# Nanobody design against a Flavobacteriaceae Activator of Hsp90 ATPase 1 family protein

The target is an Activator of Hsp90 ATPase 1 family protein from Flavobacteriaceae, possibly a single domain of it.

Target sequence: MIPIVVKIETNASKEKIWQAITEVNQMTKWFFEKIPDFEAKVGFETSFNVKSTTRDFYHQWKVKEVMLYERISYAWNYKDIIGESLSVFEIEDVDGKSILTISCFGLESLPKNIPEFTRESCLGGWNYFANRLKEYLEK

Starting nanobody, numbered sequentially along the chain: EVKLVESGGGLVQPGGSLRLSCAASGSISDMASVGWYRQTPGKQRDLVADIRADGSTNYGDSVKGRFTISRDNTKNTVYLQMNSLKPEDTAVYYCYGQYFFVEPYWGQGTQVTVSS

Modelled complex:
Amino acid sequence: MIPIVVKIETNASKEKIWQAITEVNQMTKWFFEKIPDFEAKVGFETSFNVKSTTRDFYHQWKVKEVMLYERISYAWNYKDIIGESLSVFEIEDVDGKSILTISCFGLESLPKNIPEFTRESCLGGWNYFANRLKEYLEK
Amino acid sequence: EVKLVESGGGLVQPGGSLRLSCAASGSISDMASVGWYRQTPGKQRDLVADIRADGSTNYGDSVKGRFTISRDNTKNTVYLQMNSLKPEDTAVYYCYGQYFFVEPYWGQGTQVTVSS
Repeated sequence: MIPIVVKIETNASKEKIWQAITEVNQMTKWFFEKIPDFEAKVGFETSFNVKSTTRDFYHQWKVKEVMLYERISYAWNYKDIIGESLSVFEIEDVDGKSILTISCFGLESLPKNIPEFTRESCLGGWNYFANRLKEYLEK
Repeated sequence: EVKLVESGGGLVQPGGSLRLSCAASGSISDMASVGWYRQTPGKQRDLVADIRADGSTNYGDSVKGRFTISRDNTKNTVYLQMNSLKPEDTAVYYCYGQYFFVEPYWGQGTQVTVSS
């Protein structure tokens, strides 16, 4: 299964991007408002609930990889829902600009009968967050 | 932040029709779901209809066969065609939209009153 991939090009430095994607005070401004805490440390876990109109999606994250200013990944699953995905954030400098690539692997492991987990829904959500992050970084 | 603005509500006699519109300030094609709930005083909001990201539709049992939801992604607008209206359909109708795992955005609501 091909992963979901979205990219953000910005004049923001790698350090600013890193802070925006790893500091909870910043993550709650462009990402999920309900993230209670976050540390860019392998093994760090956090959880929070997001209600849709039909069910609760109780997010459970576990940080898997950390390379300061370059890469962070975390496992992403939901309480009482089978399956797990991996979200990977990678920052590169290309020709004087920073490129952040967000990749989501393992969507095929999630239940196909939950419409929020369709590829169209997940891509839409990541596009939404990516656009908010770009706007946040460019303030 | 996405803003949702409803229009098309009003007073109509039983058996009549109304068409509700909901204009969004942002793209609705990226939303996991977009649609309508309704609420009578003292009760919880009930699903009327929604359209999901894959284009499939879902309707509340009491409106199946009478209401039709549609959208125009180029105008970022969602429509609810309401036919064969009954007094029981009297409610405030709220447009809503939700991106994947983001809490829903809600409009201000538009009153629909079905009364002879």

All structures and binding effects here, however plausible, are computed predictions rather than measurements.

## Trial 1: Y99N

Given Y99N, the model expects weaker binding than for the starting design. Tyr99, in the binder's CDR3, rests against Tyr128 on a target helix. With Asn there, the binder cannot be placed reliably, so the new contacts are unknown. A short, polar amide is probably a poor substitute for a broad aromatic ring. The start remains the working design.

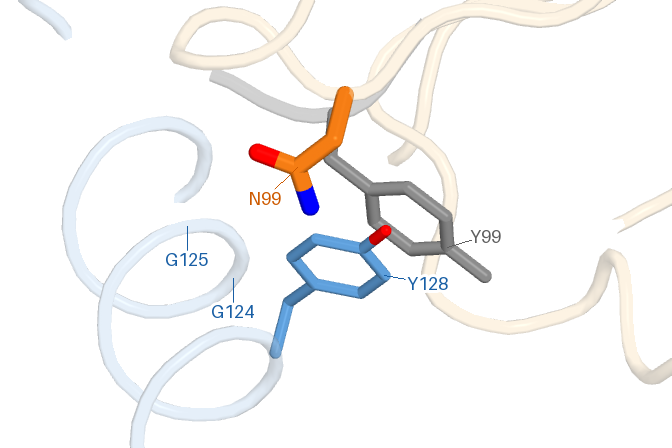
Y99N near target Gly124, Gly125 and Tyr128, with the old side chain in gray, the new one in orange and target residues in blue. In every panel, a dashed line is a polar contact in that particular model; the text counts only contacts that most of the models share.

## Trial 2: Y105I

Y105I is predicted to be roughly neutral for binding. The binder's Tyr105, also in CDR3, hydrogen-bonds to target Tyr128, whereas Ile has no hydroxyl and only grazes that residue. Binder Ala53 also loses contact with target Glu120. The contacts do not explain why these losses cost so little. The mutation is not kept.

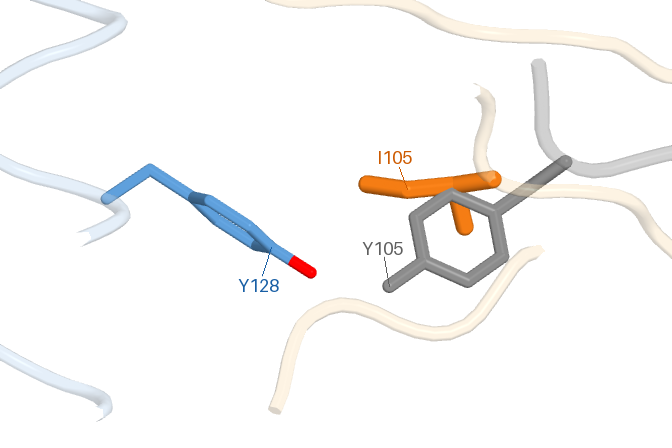
Y105I beside target Tyr128.

## Trial 3: E103R

E103R reduces predicted target engagement relative to the working design. Glu103 in the binder's CDR3 forms a salt bridge with Lys34 on a target loop. The Arg variant has no dependable modelled position, but reversing the charge would remove that attraction and could repel the lysine. Glu103 stays.

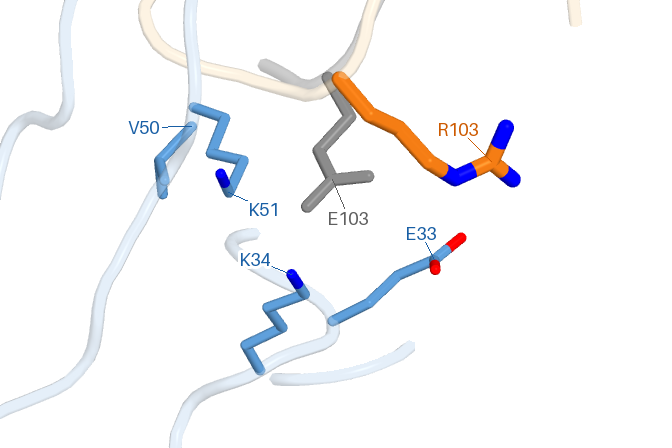
E103R, with the variant laid onto the earlier design's pose, near target Glu33, Lys34, Val50 and Lys51.

## Trial 4: F101V

With F101V, predicted affinity goes up sharply. Phe101 in the binder's CDR3 lies against target Phe32. Val keeps that contact and also meets target Glu116, along with Phe57 and His59 on a strand. The compact, branched side chain probably settles into a partly aromatic recess that the larger ring cannot enter as well. F101V joins the working design.

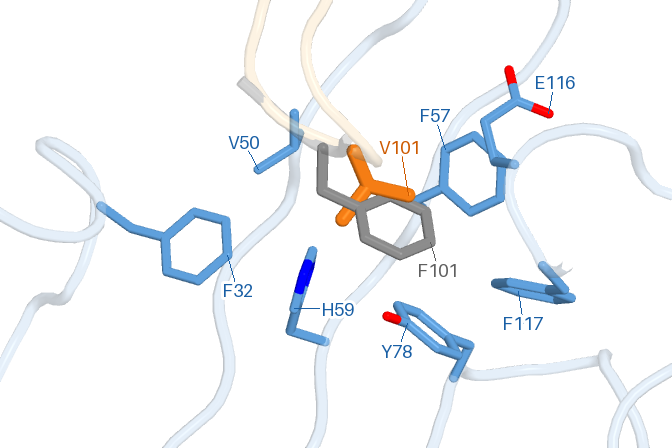
F101V among target Phe32, Phe57, His59 and Glu116.

## Trial 5: V102T

The V102T variant appears, in the model, to bind more strongly than the working design. Both Val and Thr at this CDR3 position sit against the target's helical Phe129. Thr keeps the branched shape while exchanging a methyl group for a hydroxyl, but no new hydrogen bond to the target appears, so the contacts leave the gain unexplained. V102T is carried forward.

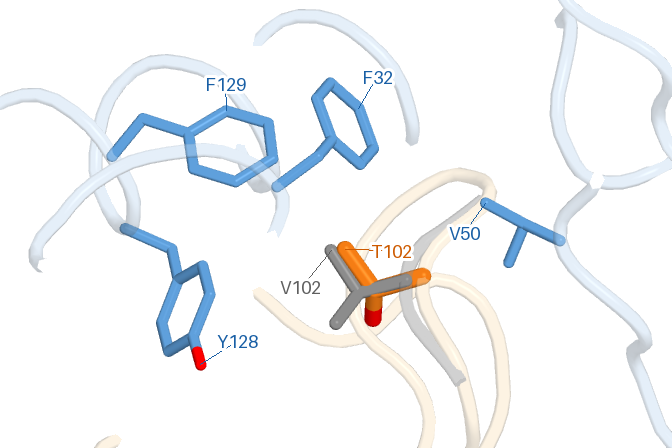
V102T near target Phe32, Val50, Tyr128 and Phe129.

## Trial 6: E103D

Once E103D is made, the binder is expected to grip the target much more loosely than the working design does. Asp keeps the negative charge but is one methylene shorter. It loses the salt bridge to target Lys34 and lies near the like-charged target Glu33, suggesting that reach matters as well as charge. A new contact between binder Gln98 and target Ser52 does not compensate, and the mutation is dropped.

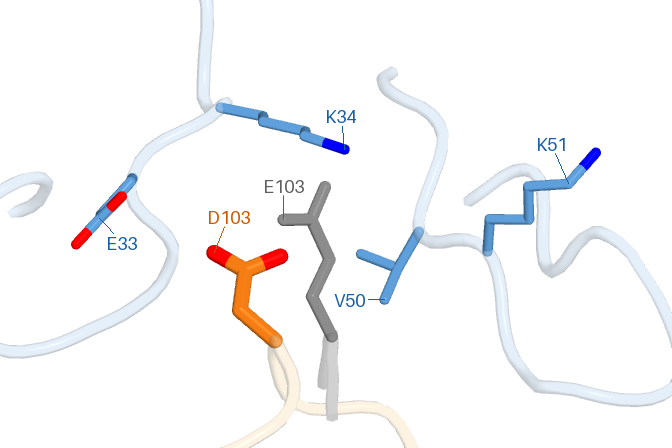
E103D near target Glu33 and Lys34.

## Trial 7: Y105F

Given Y105F, the model expects greatly diminished binding. In the working design, binder Tyr105 both leans against target Tyr128 and hydrogen-bonds to it. Phe retains the ring contact without the bond, while binder Phe100 gains a contact with target Phe117.

The missing hydroxyl is the obvious suspect, yet Ile also lacks it and is tolerated in trial 2. That trial precedes F101V and V102T, so the bond's value may depend on the surrounding loop. Tyr105 is retained.

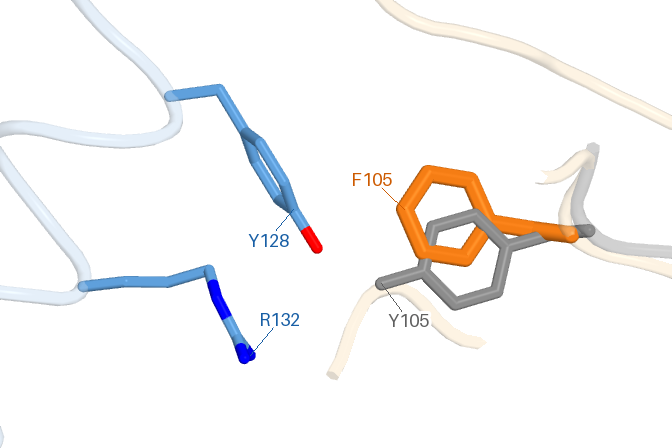
Y105F near target Tyr128 and Arg132.

## Trial 8: Y99L

Y99L is predicted to be strongly unfavorable for binding. Leu still touches target Tyr128, as the binder's Tyr99 does, but other contacts shift. Binder Phe100 trades target Glu116 for Gly125, binder Gln98 gains a contact with Glu116, and binder Ala53 loses target Ser121. Hydrophobicity alone seems insufficient here, and the flat ring may help seat the whole loop. The working design is unchanged.

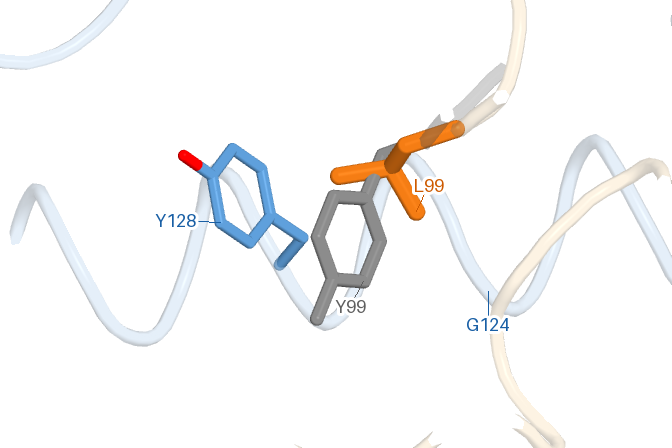
Y99L near target Gly124 and Tyr128.

## Trial 9: Y99D

Y99D leaves computed target engagement far below that of the working design. The binder's Tyr99 ring, which lies against target Tyr128, gives way to a small, charged group, and the model finds no trustworthy arrangement of the complex. Asn, Leu and Asp together suggest a need for the size or aromatic face of Tyr, which stays.

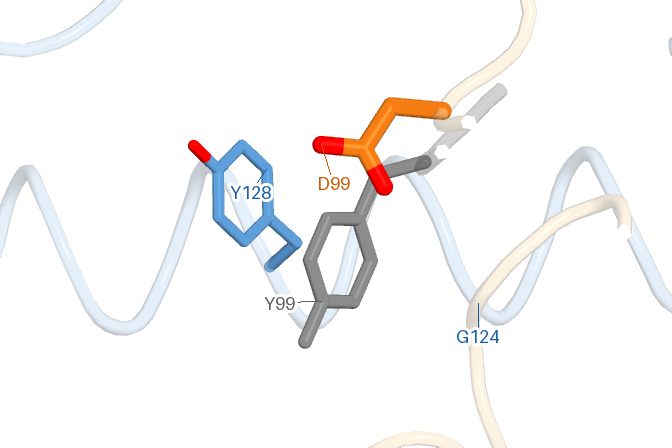
Y99D, with the variant laid onto the earlier design's pose, near target Gly124 and Tyr128.

## Trial 10: E103M

With E103M, predicted affinity falls steeply. Met is long but uncharged, so the salt bridge to target Lys34 gives way to faint contacts with target Glu33 and Val50. The binder's framework Tyr37 also loses its hydrogen bond to target Thr53, although binder Phe100 gains target Phe117. Taken with Arg and Asp, this points to a need for both length and negative charge. Glu103 is kept.

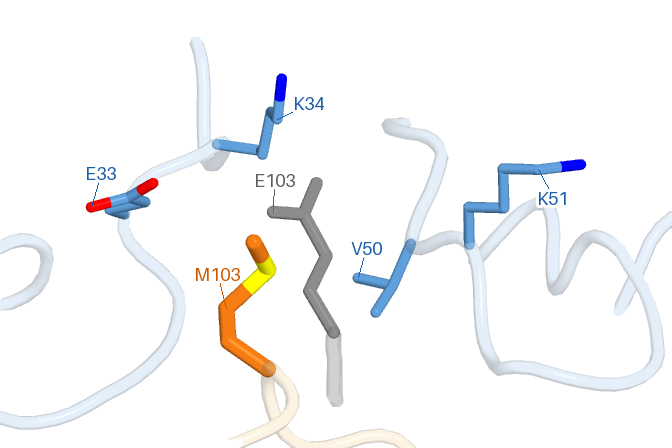
E103M near target Glu33, Lys34 and Val50.

## Trial 11: A32S

The A32S variant is modelled as binding more strongly than the working design. Ala32, in the binder's CDR1, only brushes target Glu116 and Ser121. Ser adds a hydroxyl that hydrogen-bonds to Ser121 on the target helix. The gain plausibly comes from supplying a polar partner with very little extra bulk. A32S joins the working design.

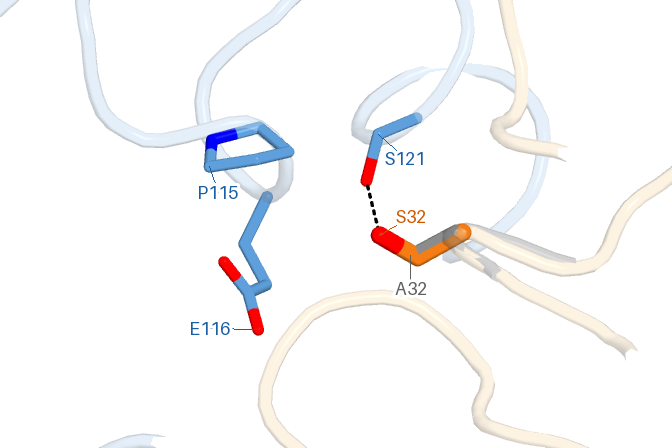
A32S near target Pro115, Glu116 and Ser121.

## Trial 12: F100A

Once F100A is made, the binder is predicted to hold the target far less tightly than the working design does. Phe100 in the binder's CDR3 presses against target Glu116 and Cys122, while Ala makes only glancing contact with Glu116, Ser121 and Gly125. Binder Ser32 also loses its bond to Ser121, and binder Tyr105 no longer leans against target Tyr128. Removing the ring probably leaves a gap and unsettles its neighbors. The mutation is discarded.

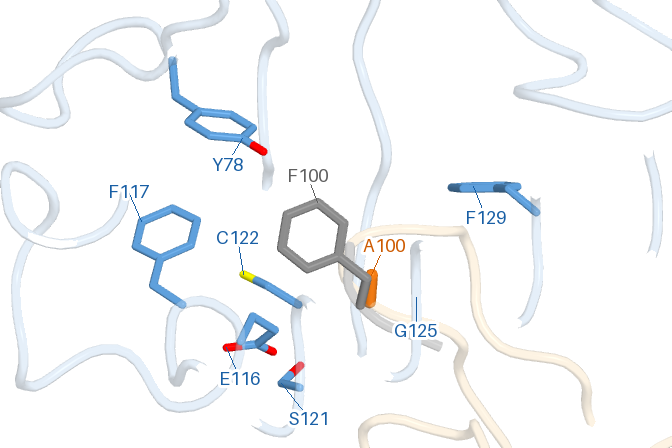
F100A near target Glu116, Ser121, Cys122 and Gly125.

## Trial 13: R52L

Given R52L, the model expects essentially unaltered binding. Both Arg and Leu at this CDR2 position lie against target Pro115, which suggests that the contact relies on the side chain's carbon atoms more than its charge. Binder Ser32 exchanges its hydrogen bond to target Ser121 for contact with target Glu116, and binder Phe100 gains target Trp76. These changes may offset one another. The working design keeps Arg52.

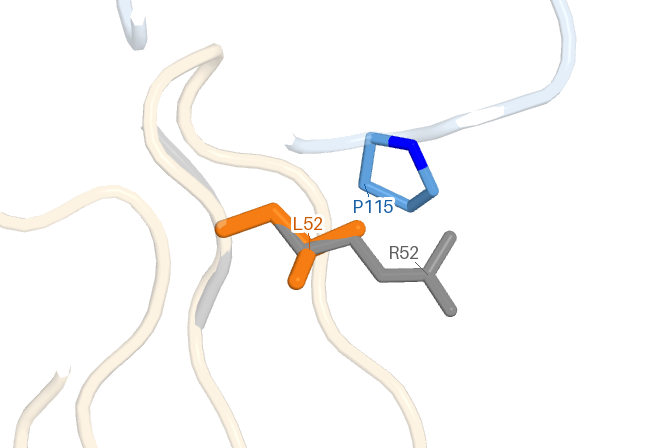
R52L beside target Pro115.

## Trial 14: F100Y

F100Y is computed to be about neutral for binding. Tyr preserves the binder's contacts with target Glu116 and Cys122 and adds Gly125, while binder Asp54 comes against target Glu120. The ring seems to do the useful work, and the extra hydroxyl is accommodated without clear benefit. Phe100 stays.

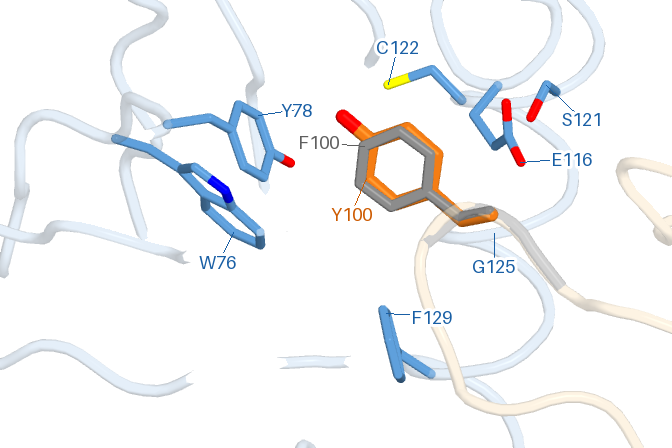
F100Y near target Glu116, Cys122 and Gly125.

## Trial 15: T102F

T102F greatly reduces predicted engagement relative to the working design. The binder's Thr102 contacts target Phe129, and Phe extends this to target Phe32, Gly125 and Tyr128. However, two hydrogen bonds disappear: binder Ser32 to target Ser121, and binder Gln98 to target Glu116. The bulky ring probably nudges the binder out of position, so broader local contact comes at a cost elsewhere. Thr102 is retained.

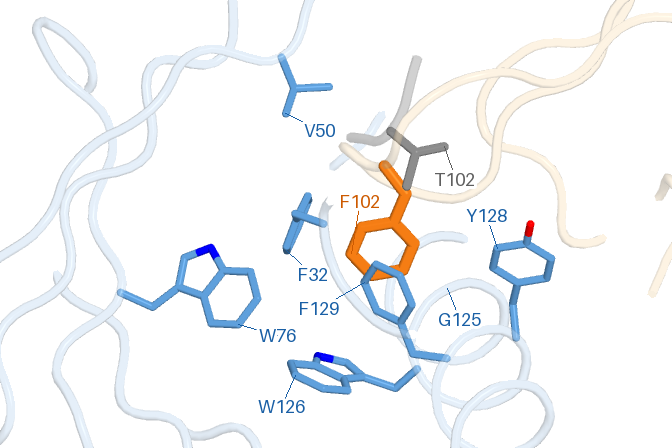
T102F among target Phe32, Gly125, Tyr128 and Phe129.

## Trial 16: F100T

With F100T, predicted affinity goes down. Thr touches target Gly125 but gives up the contacts that binder Phe100 makes with target Glu116 and Cys122, while binder Val101 gains target Phe117. The loss is milder than with Ala, and Tyr causes no clear loss, consistent with a site that prefers to be filled by a large ring. The mutation is not adopted.

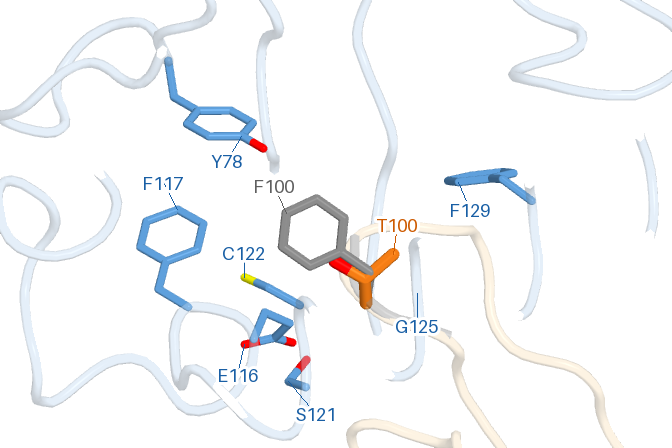
F100T near target Glu116, Cys122 and Gly125.

## Final design

The best design combines F101V, V102T and A32S, and is predicted to bind far better than the start, with a confidently modelled interface.

Final sequence: EVKLVESGGGLVQPGGSLRLSCAASGSISDMSSVGWYRQTPGKQRDLVADIRADGSTNYGDSVKGRFTISRDNTKNTVYLQMNSLKPEDTAVYYCYGQYFVTEPYWGQGTQVTVSS

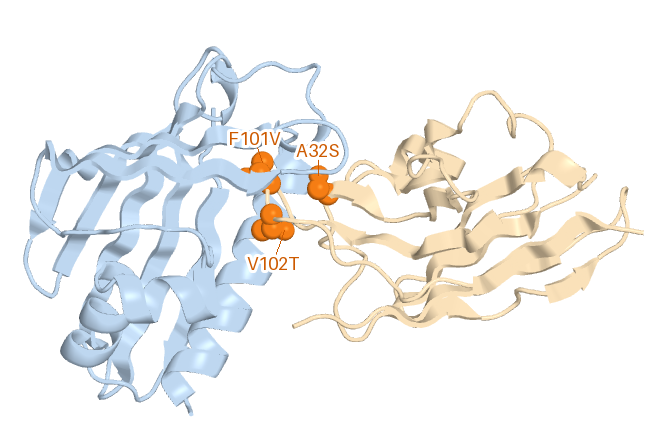
The whole final complex, with the target in pale blue, the binder in pale orange and the side chains that differ from the start as orange spheres.

## What the predictions favor

CDR3 carries most of the modelled interface, and the predictions favor large rings followed by compact side chains. Binder position 99 prefers Tyr against target Tyr128, and position 100 takes Phe or Tyr against target Glu116 and Cys122. Position 101 favors Val, which in the final design nestles among target Phe32, Phe57, His59, Tyr78 and Glu116. Position 102 favors Thr against target Phe129.

Among polar contacts, the predictions favor binder Glu103, which reaches target Lys34 despite also lying near target Glu33, and binder Ser32, which bonds to target Ser121. Binder Tyr105 is the safest choice for target Tyr128, although Ile is tolerated in the starting design. Binder position 52 accepts Arg or Leu against target Pro115. Hydrogen bonds from binder Tyr37 to target Thr53 and from binder Gln98 to target Glu116 are also present, but neither position is mutated directly.

The predictions argue against small or nonaromatic residues at binder positions 99 and 100, Phe at 101 or 102, and removing the Tyr105 hydroxyl from the improved loop. They also argue against shortening, neutralizing or reversing the charged side chain at 103.